# Tuning a minibinder against a CRP/FNR family regulator

The target is a CRP/FNR family transcriptional regulator from Pleurocapsales, possibly a single domain of the full protein. Its binding site combines a loop rich in arginine, a second short loop and neighbouring helices.

Target sequence: MNLLILPTNSKLSTFKAHETIPLKSESLLLIRKGIVKTTAWNPEGKIITLGYWGTGDVIGQTLSQASSDQMKCLTFVEAIYTPLKNWNVLLQPICNYIQQTEELLCILRIEKMSDRLYYALCWLANKFGCQIEEETLIELPLTHQELADLIGSSRVTVTRLINQLEQEKMIARPRYCRFSIISQAN

Starting binder, 63 residues: MPKFIVVSDNEEFLSKIYRILRKYFKVIDQDDELDDDGNEIATLILKDEDDDEIFKVTLIKKQ

Predicted starting complex, target first:
Amino acid sequence: MNLLILPTNSKLSTFKAHETIPLKSESLLLIRKGIVKTTAWNPEGKIITLGYWGTGDVIGQTLSQASSDQMKCLTFVEAIYTPLKNWNVLLQPICNYIQQTEELLCILRIEKMSDRLYYALCWLANKFGCQIEEETLIELPLTHQELADLIGSSRVTVTRLINQLEQEKMIARPRYCRFSIISQAN
Amino acid sequence: MPKFIVVSDNEEFLSKIYRILRKYFKVIDQDDELDDDGNEIATLILKDEDDDEIFKVTLIKKQ
Repeated sequence: MNLLILPTNSKLSTFKAHETIPLKSESLLLIRKGIVKTTAWNPEGKIITLGYWGTGDVIGQTLSQASSDQMKCLTFVEAIYTPLKNWNVLLQPICNYIQQTEELLCILRIEKMSDRLYYALCWLANKFGCQIEEETLIELPLTHQELADLIGSSRVTVTRLINQLEQEKMIARPRYCRFSIISQAN
Repeated sequence: MPKFIVVSDNEEFLSKIYRILRKYFKVIDQDDELDDDGNEIATLILKDEDDDEIFKVTLIKKQ
């Protein structure tokens, strides 16, 4: 996978796992390595997940309504702060950001919550998955609360739906905090 | 209710313990969490169907 060619005034930054990335006005952050989660507070004061971002993605205040505690590293992260005035060289990652956001929006419109959870897991598997035989392992540590924040549900509901999807052989749990999508024959 | 805690930095050991517990006991409830240090935690409420005893196991993967 090729990295984007960036202006010579871009600076590499590194962040440790679990670190919150500082917001910089008038800058976009291009992720070179690692995974970042973005979240926001809804009007009721509840945390919601806006996205999971990896290599080649751009994030930043102008692309998200996140507050100062809203970009959290899930792993070690290497990233480049790029001035917003140079957005034109980041056109493809910005388009990908919009596409990912629209995909999540469509998933969140699914009324049946078990289907919503299943397709949200597929969405994560499509981006962060590793194919292993008949399964796609999602290479993220996922908690029940994080999945609830992602699909707009409660932890208790997610726990029940995970058990349902596993019983139906739609997903597998090779380990706690890990999920696999089971390949469907039809 | 008896409570057990397994703490290890060995991912394969914890994965094996997790699978054994789920194979031999009925899982009444399970919650998967991360703490502030990124340690991966599972809290399992399990039932031994042979004698109807309920017990709690917490599995912690240290970073």

On the target, the site takes in the loop from Arg173 to Arg178, the strand residue Phe179, the loop from Pro141 to Thr143, the helical His144, Arg155, Thr159 and Asn163, and the loop residue His18. Below, three-digit positions belong to the target and all others to the binder, except where the target's His18 is specified.

All structures and effects here come from computational assessment of the interface, not from experiment. Each step modifies the incumbent, the best design so far, and is compared with it.

## 1. Tyr18→His

Tyr18→His, in helix 1, is predicted to be neutral, and the incumbent stays. Tyrosine rests against Arg175 and Tyr176. The smaller histidine keeps only the Tyr176 packing but hydrogen bonds to that residue's backbone, while Asp29 gains a salt bridge to Arg155. The gains and the loss may roughly cancel.

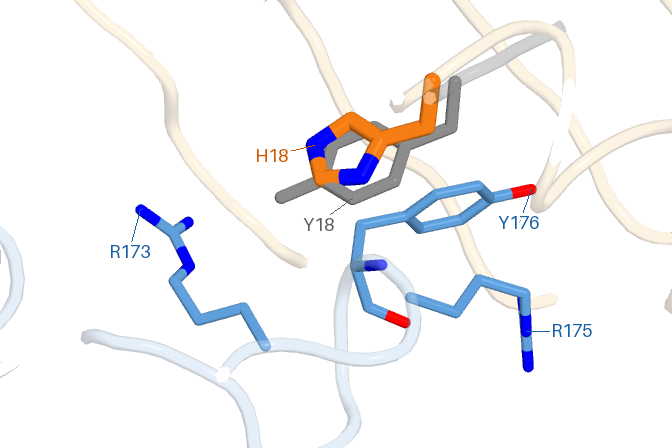
Tyr18→His beside Arg173, Arg175 and Tyr176, with the old side chain gray, the new one orange and target residues blue. Here and below, any dashes link polar atoms that lie close in one sampled model; the description keeps to bonds found in a majority of the models.

## 2. Asp29→Pro

Asp29→Pro gives a far poorer predicted binder and is dropped. Asp29, in strand 2, only grazes Thr159, yet the variant cannot be placed reliably on the target. Proline lacks a backbone NH and may distort the strand that presents residues 30 to 32.

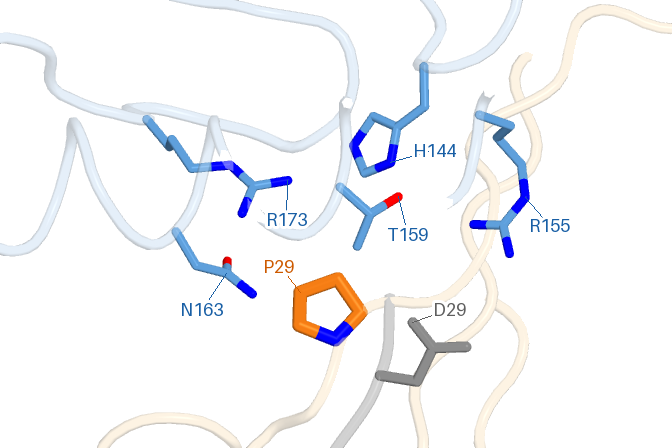
Asp29→Pro, laid onto the earlier pose, near His144, Arg155, Thr159, Asn163 and Arg173.

## 3. Asp32→Phe/Ile41→Met

With Asp32→Phe/Ile41→Met the design ranks worse, so neither change is kept. Asp32, in strand 2, pairs its backbone with His144, forms a salt bridge with Arg173, hydrogen bonds to the Cys177 backbone and packs against His144, Tyr176 and Cys177. Ile41, in strand 3, hardly reaches the target. Phenylalanine cannot make aspartate's polar side-chain contacts, but the variant's pose is uncertain and either change could be responsible.

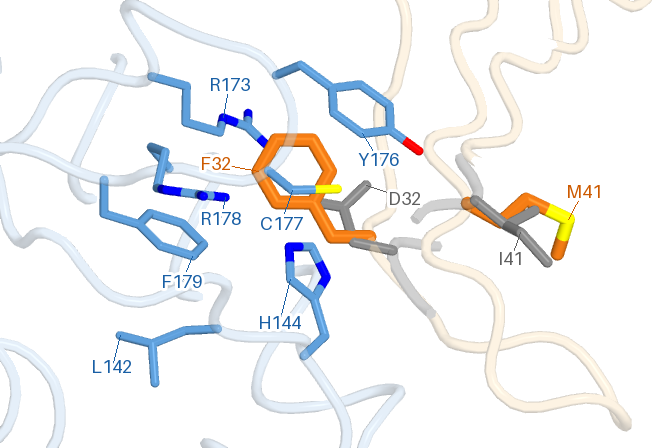
Asp32→Phe/Ile41→Met, with target residues including His144, Arg173, Tyr176 and Cys177.

## 4. Gln30→Asp/Glu40→Trp

Gln30→Asp/Glu40→Trp is expected to hurt and is set aside. In the incumbent, Gln30 lies against Arg173, and Glu40 in strand 3 forms salt bridges with Arg175 and Arg178. No dependable pose emerges for the variant. Aspartate may be too short, or tryptophan too bulky.

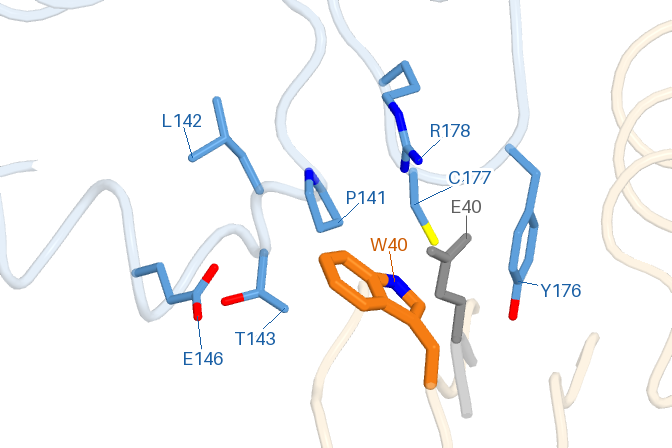
Glu40→Trp near Pro141, Thr143, Tyr176, Cys177 and Arg178.

## 5. Tyr18→Met/Asp31→Thr

The pair Tyr18→Met/Asp31→Thr ranks far worse and is discarded. It removes both the ring lying on Arg175 and Tyr176 and the strand 2 carboxylate paired with Arg155. Since histidine is tolerated at 18, the lost salt bridge is a plausible cause, although methionine is not tested alone and the variant's placement is unclear.

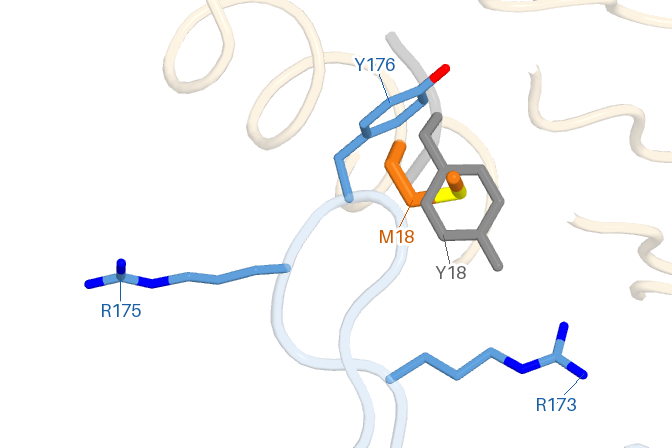
Tyr18→Met beside Arg173, Arg175 and Tyr176.

## 6. Gln30→Met/Asp32→Ala

Gln30→Met/Asp32→Ala is a poorer predicted binder, leaving the incumbent in place. Methionine replaces the amide resting on Arg173, and alanine can neither pair with that arginine nor hydrogen bond to Cys177 through its side chain. Without a trustworthy pose, the cost cannot be divided between them.

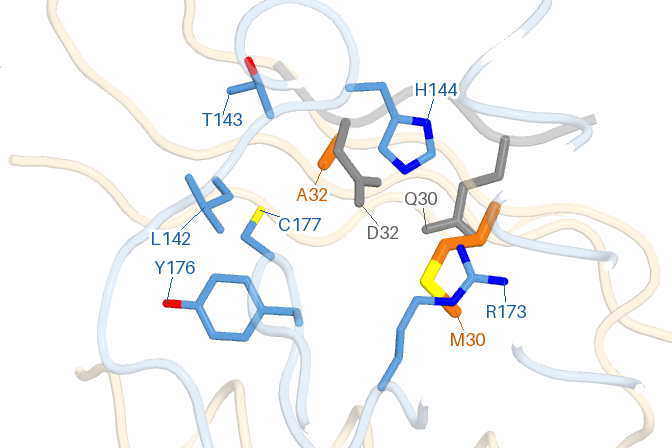
Gln30→Met/Asp32→Ala near His144, Arg173, Tyr176 and Cys177.

## 7. Glu11→Asp/Glu40→Lys

Glu11→Asp/Glu40→Lys is predicted to be strongly deleterious and is not retained. Both glutamates pair with Arg175, and Glu40 also with Arg178. The changes shorten the acid in helix 1 and reverse the charge in strand 3. Repulsion from the arginines is a reasonable guess, though the model finds no convincing pose.

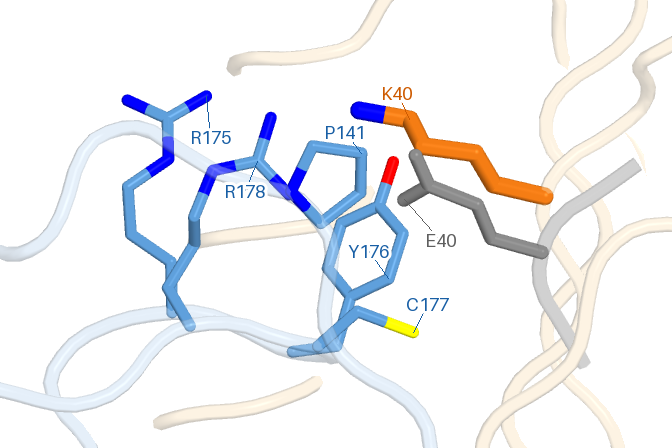
Glu40→Lys near Arg175, Tyr176, Cys177 and Arg178.

## 8. Thr43→Glu/Gln63→Asn

Thr43→Glu/Gln63→Asn ranks better and becomes the incumbent. Position 43, in strand 3, has no stable target contact before or after, and the terminal residue 63 gives up a faint touch on the target's His18.

Elsewhere, Gln30 now packs against His144, Asp32 against Thr143 and Leu34 against Pro141. Asp32 loses its backbone pairing with His144 and its packing on His144 and Tyr176. Added negative charge might suit this basic site, but the contacts do not explain the gain directly.

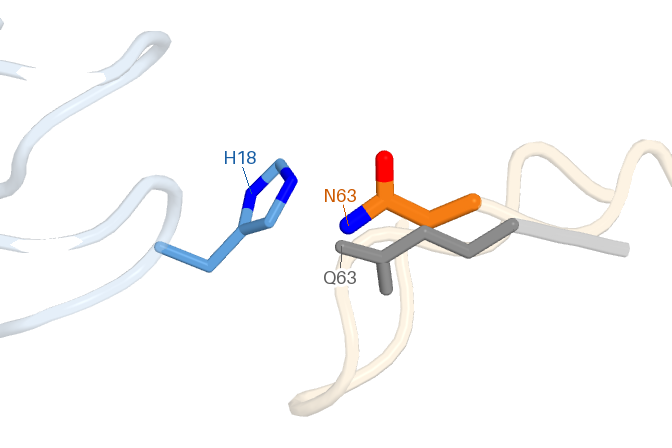
Gln63→Asn near the target's His18.

## 9. Asp32→Tyr

Asp32→Tyr yields a far poorer predicted binder and is not adopted. Aspartate touches Thr143 and Cys177, whereas tyrosine touches Pro141 and Cys177, and the binder shifts. New contacts from Gln30 to Cys177 and from Leu34 to the target's His18 come with the loss of the Glu11 salt bridge to Arg178, Ser15 packing on Arg175 and Asp31 packing on Arg155. In this background, the ring seems to fit only by displacing other contacts.

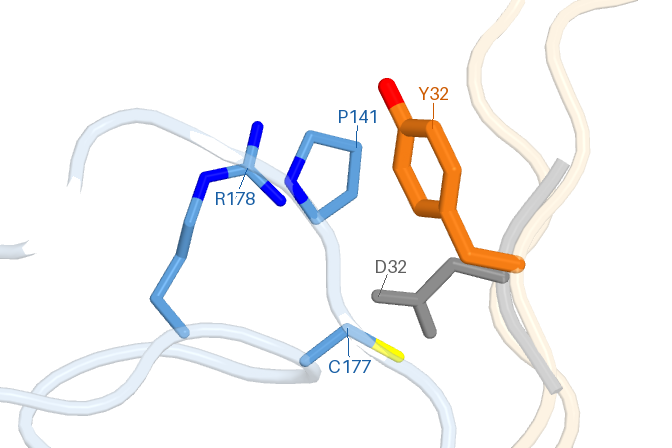
Asp32→Tyr, with the old binder laid onto the new pose, near Pro141, Cys177 and Arg178.

## 10. Glu11→Arg/Tyr18→His

Glu11→Arg/Tyr18→His is expected to hurt badly, and the incumbent stands. Arg11 hydrogen bonds to the Tyr176 backbone, but forfeits the salt bridges to Arg175 and Arg178 and puts positive charge near Arg178. The binder's His18 leaves Arg175 and Tyr176 and only brushes Arg173, while Glu40 loses its bridge to Arg175. Histidine was neutral in the starting design, which points tentatively to the charge reversal.

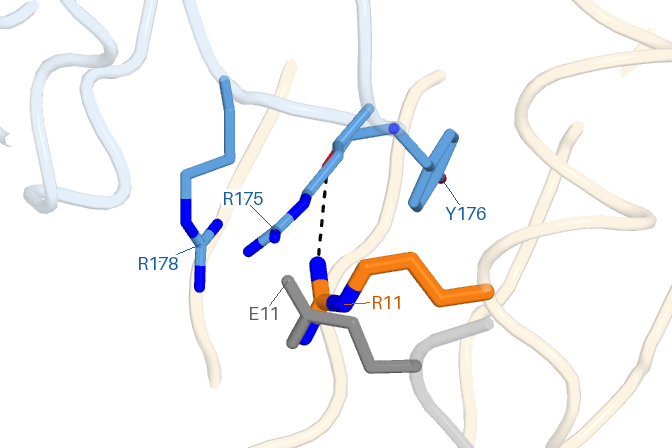
Glu11→Arg beside Arg175, Tyr176 and Arg178.

## 11. Asp32→Tyr/Ile41→Val

The combination Asp32→Tyr/Ile41→Val ranks far worse and is dropped. Tyr32 spreads over Pro141, Leu142, Thr143 and Cys177, while valine, like isoleucine, scarcely meets Tyr176. Leu14 gains packing on Tyr176, but Glu11, Gln30 and Leu34 lose theirs on Arg175, His144 and Pro141, respectively. Trimming residue 41 does not rescue the tyrosine.

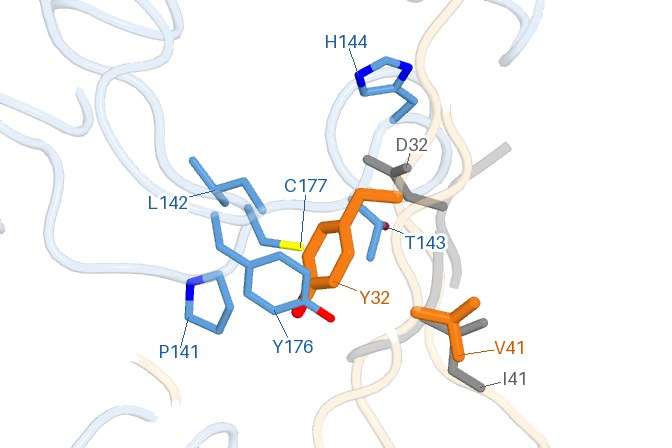
Asp32→Tyr/Ile41→Val near Pro141, Leu142, Thr143, His144, Tyr176 and Cys177.

## 12. Ser15→Asp

Ser15→Asp, in helix 1, is predicted to be strongly deleterious and is not kept. Aspartate preserves serine's packing on Arg175 and adds a salt bridge to it, and Asp32 recovers its backbone pairing with His144. However, Glu11 loses its bridge to Arg178, Gln30 leaves His144 and Asp32 leaves Thr143. With Glu11 and Glu40 already engaging Arg175, another acid may crowd negative charge around it.

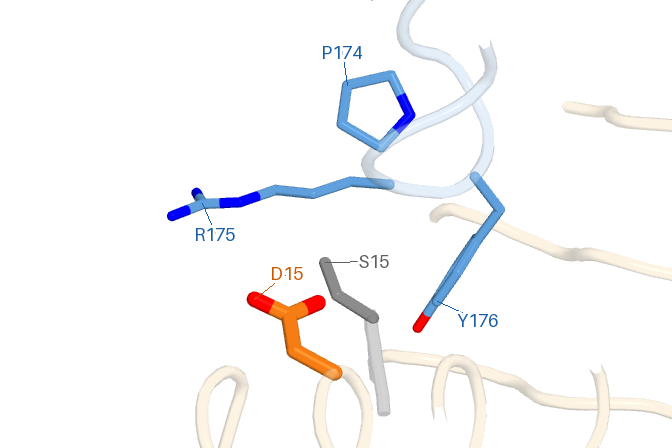
Ser15→Asp beside Pro174, Arg175 and Tyr176.

## 13. Leu14→Phe/Ile41→Leu

Leu14→Phe/Ile41→Leu makes a much poorer predicted binder, so the incumbent remains. Both original residues lie at the fringe of Tyr176. Phe14, in helix 1, now packs against it, and Leu41 makes a backbone hydrogen bond to it. Val27 also reaches Thr159 and Asn163, but Glu11 and Ser15 lose their packing on Arg175, and the Glu11 bridge to Arg178 breaks. The larger ring may be pushing the helix out of position.

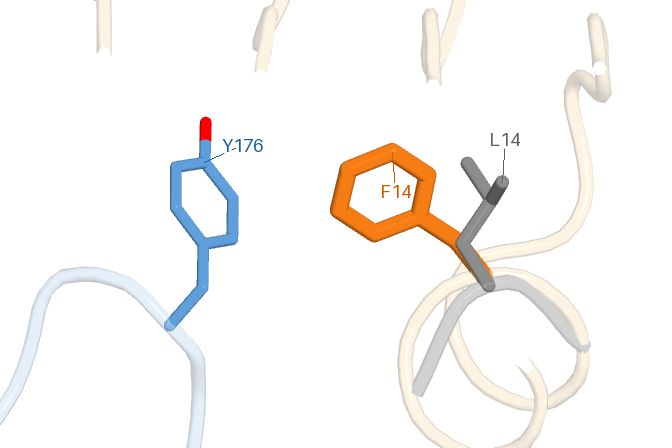
Leu14→Phe, with the old binder laid onto the new pose, beside Tyr176.

## 14. Ser15→Asp/Glu40→Leu

Ser15→Asp/Glu40→Leu is a better predicted binder and takes over as the incumbent. Asp15 forms a salt bridge with Arg175, packs against Arg175 and Tyr176, and hydrogen bonds to the Tyr176 backbone. Leu40 gives up glutamate's salt bridges, keeps the backbone hydrogen bond to Tyr176 and packs against Tyr176 and Cys177. Glu11 moves from Arg175 onto Tyr176, Leu14 joins it there, and Tyr18 hydrogen bonds to the Arg173 backbone.

Asp15 alone ranked far worse in the same background, so Leu40 makes the difference, though it is never tested without Asp15. Plausibly, leucine relieves the crowding of acids while supplying a nonpolar surface for Tyr176.

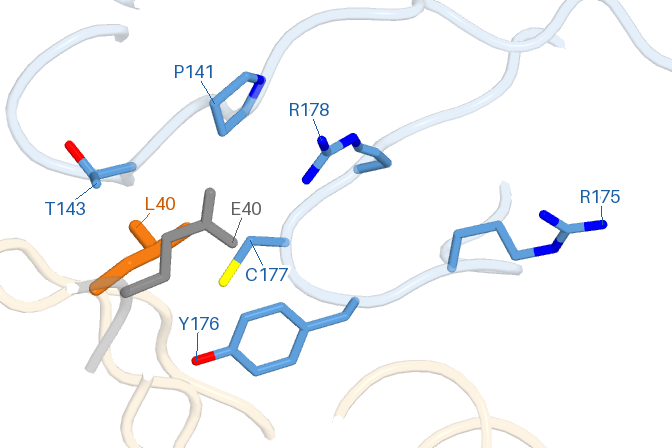
Glu40→Leu near Pro141, Arg175, Tyr176, Cys177 and Arg178.

## 15. Glu11→Lys/Gln30→Glu

Glu11→Lys/Gln30→Glu ranks far worse and is discarded. Lysine replaces an acid that lies on Tyr176 and pairs with Arg178, while glutamate replaces the amide on Arg173. The resulting pose is unreliable. The outcome echoes step 10, where position 11 also turns positive, but Glu30 may contribute.

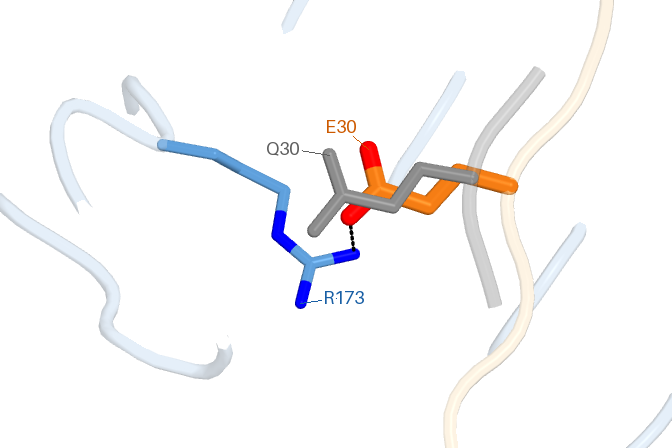
Gln30→Glu beside Arg173.

## 16. Leu14→Ala/Ile60→Leu

Leu14→Ala/Ile60→Leu is expected to hurt greatly and is not carried forward. Alanine hardly reaches Tyr176, where leucine packed, and Glu11 also loses its packing there. Residue 60, in strand 4, remains marginal to the interface. Thinner cover over Tyr176 is the likelier cause, and a new contact between Leu34 and Thr143 does not compensate.

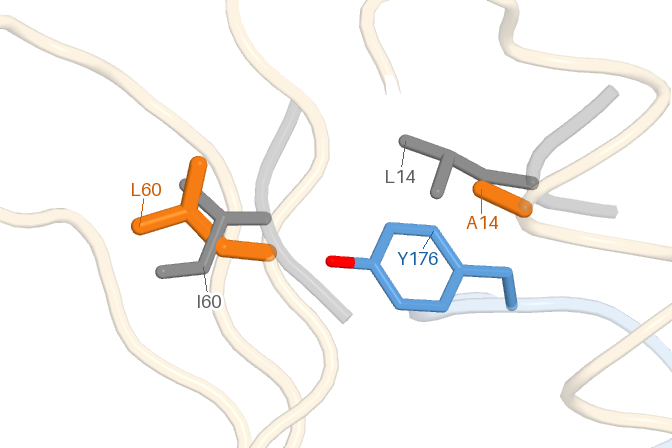
Leu14→Ala/Ile60→Leu around Tyr176.

## 17. Asp32→Tyr

On the current incumbent, Asp32→Tyr is predicted to be beneficial and is adopted. Tyrosine gives up aspartate's salt bridge to Arg173, retains the backbone pairing with His144, and packs against His144, Arg173, Cys177 and Phe179. Leu40 also reaches Pro141. Arg22 loses a salt bridge to Glu166 but escapes the like charge of Arg173.

In steps 9 and 11, this ring lay toward Pro141 and the designs ranked far worse. The background now differs by Asp15 and Leu40, which apparently set a pose in which the ring can settle among aromatic and arginine side chains.

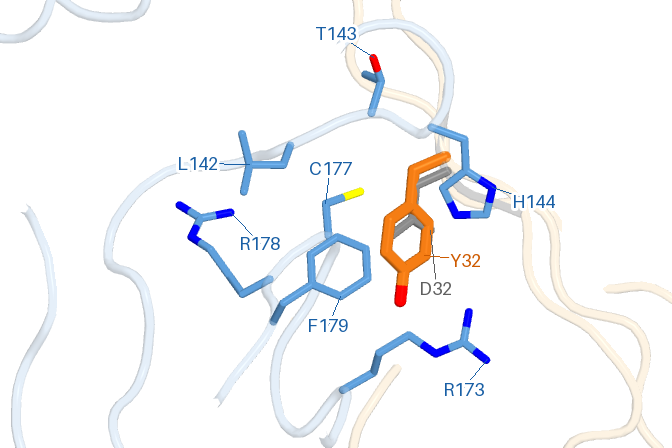
Asp32→Tyr among His144, Arg173, Cys177 and Phe179.

## 18. Asp29→Asn/Asn63→Thr

Asp29→Asn/Asn63→Thr ranks about the same, and the incumbent is retained. Asparagine preserves the hydrogen bond from position 29 to Asn163, suggesting that charge is dispensable there. Residue 63 still just skims the target's His18. Glu33 loses a salt bridge to Arg155 and Leu40 its packing on Pro141, at no evident cost.

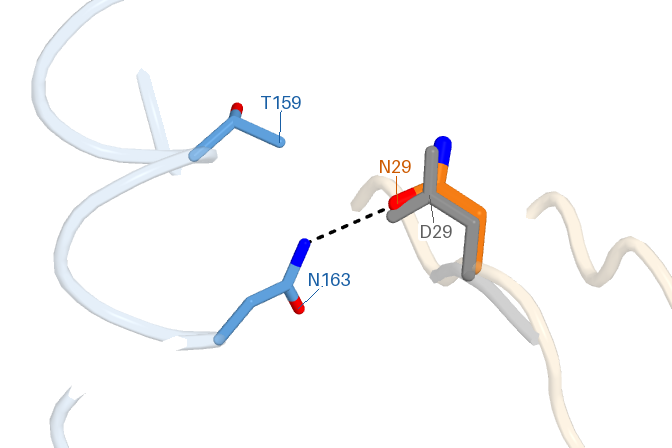
Asp29→Asn near Thr159 and Asn163.

## The resulting design

The best design is the one from step 17, carrying Ser15→Asp/Asp32→Tyr/Glu40→Leu/Thr43→Glu/Gln63→Asn. It is a far better predicted binder than the start, and its interface is modelled with confidence.

Final sequence: MPKFIVVSDNEEFLDKIYRILRKYFKVIDQDYELDDDGNLIAELILKDEDDDEIFKVTLIKKN

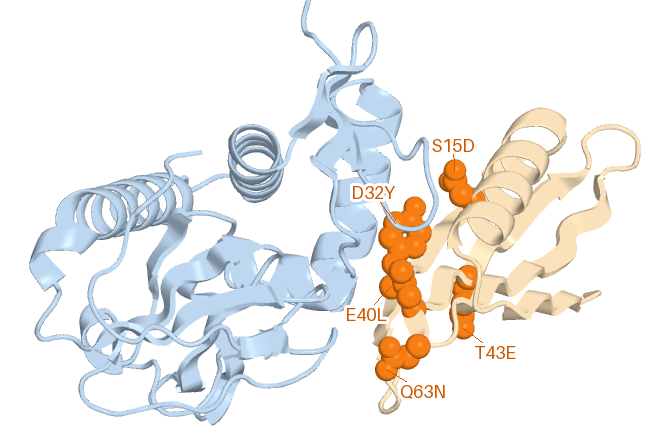
The final complex, with the target pale blue, the binder pale orange and side chains that differ from the start as orange spheres.

## What this target wants

The predictions favor enclosing the target's Tyr176 with Glu11, Leu14, Asp15 and Tyr18 from helix 1, and Leu40, Ala42, Leu59 and Lys61 from the strands. Medium-sized aliphatic side chains suit positions 14 and 40. Variants with alanine or phenylalanine at 14, or tryptophan or lysine at 40, rank lower, though each carries a second change.

The target's arginines appear to want well-spaced acids: Glu11 for Arg178, Asp15 for Arg175 and Asp31 for Arg155. Asp15 is favored alongside Leu40 but not Glu40, and positive charge at 11 is best avoided.

In strand 2, the predictions favor a hydrogen-bonding side chain rather than proline at 29, glutamine at 30 against Arg173, and backbone pairing between residue 32 and His144. Tyrosine at 32 is favored only with Asp15 and Leu40 in place, so a change that ranks poorly in one background can merit another try once the surrounding interface has changed.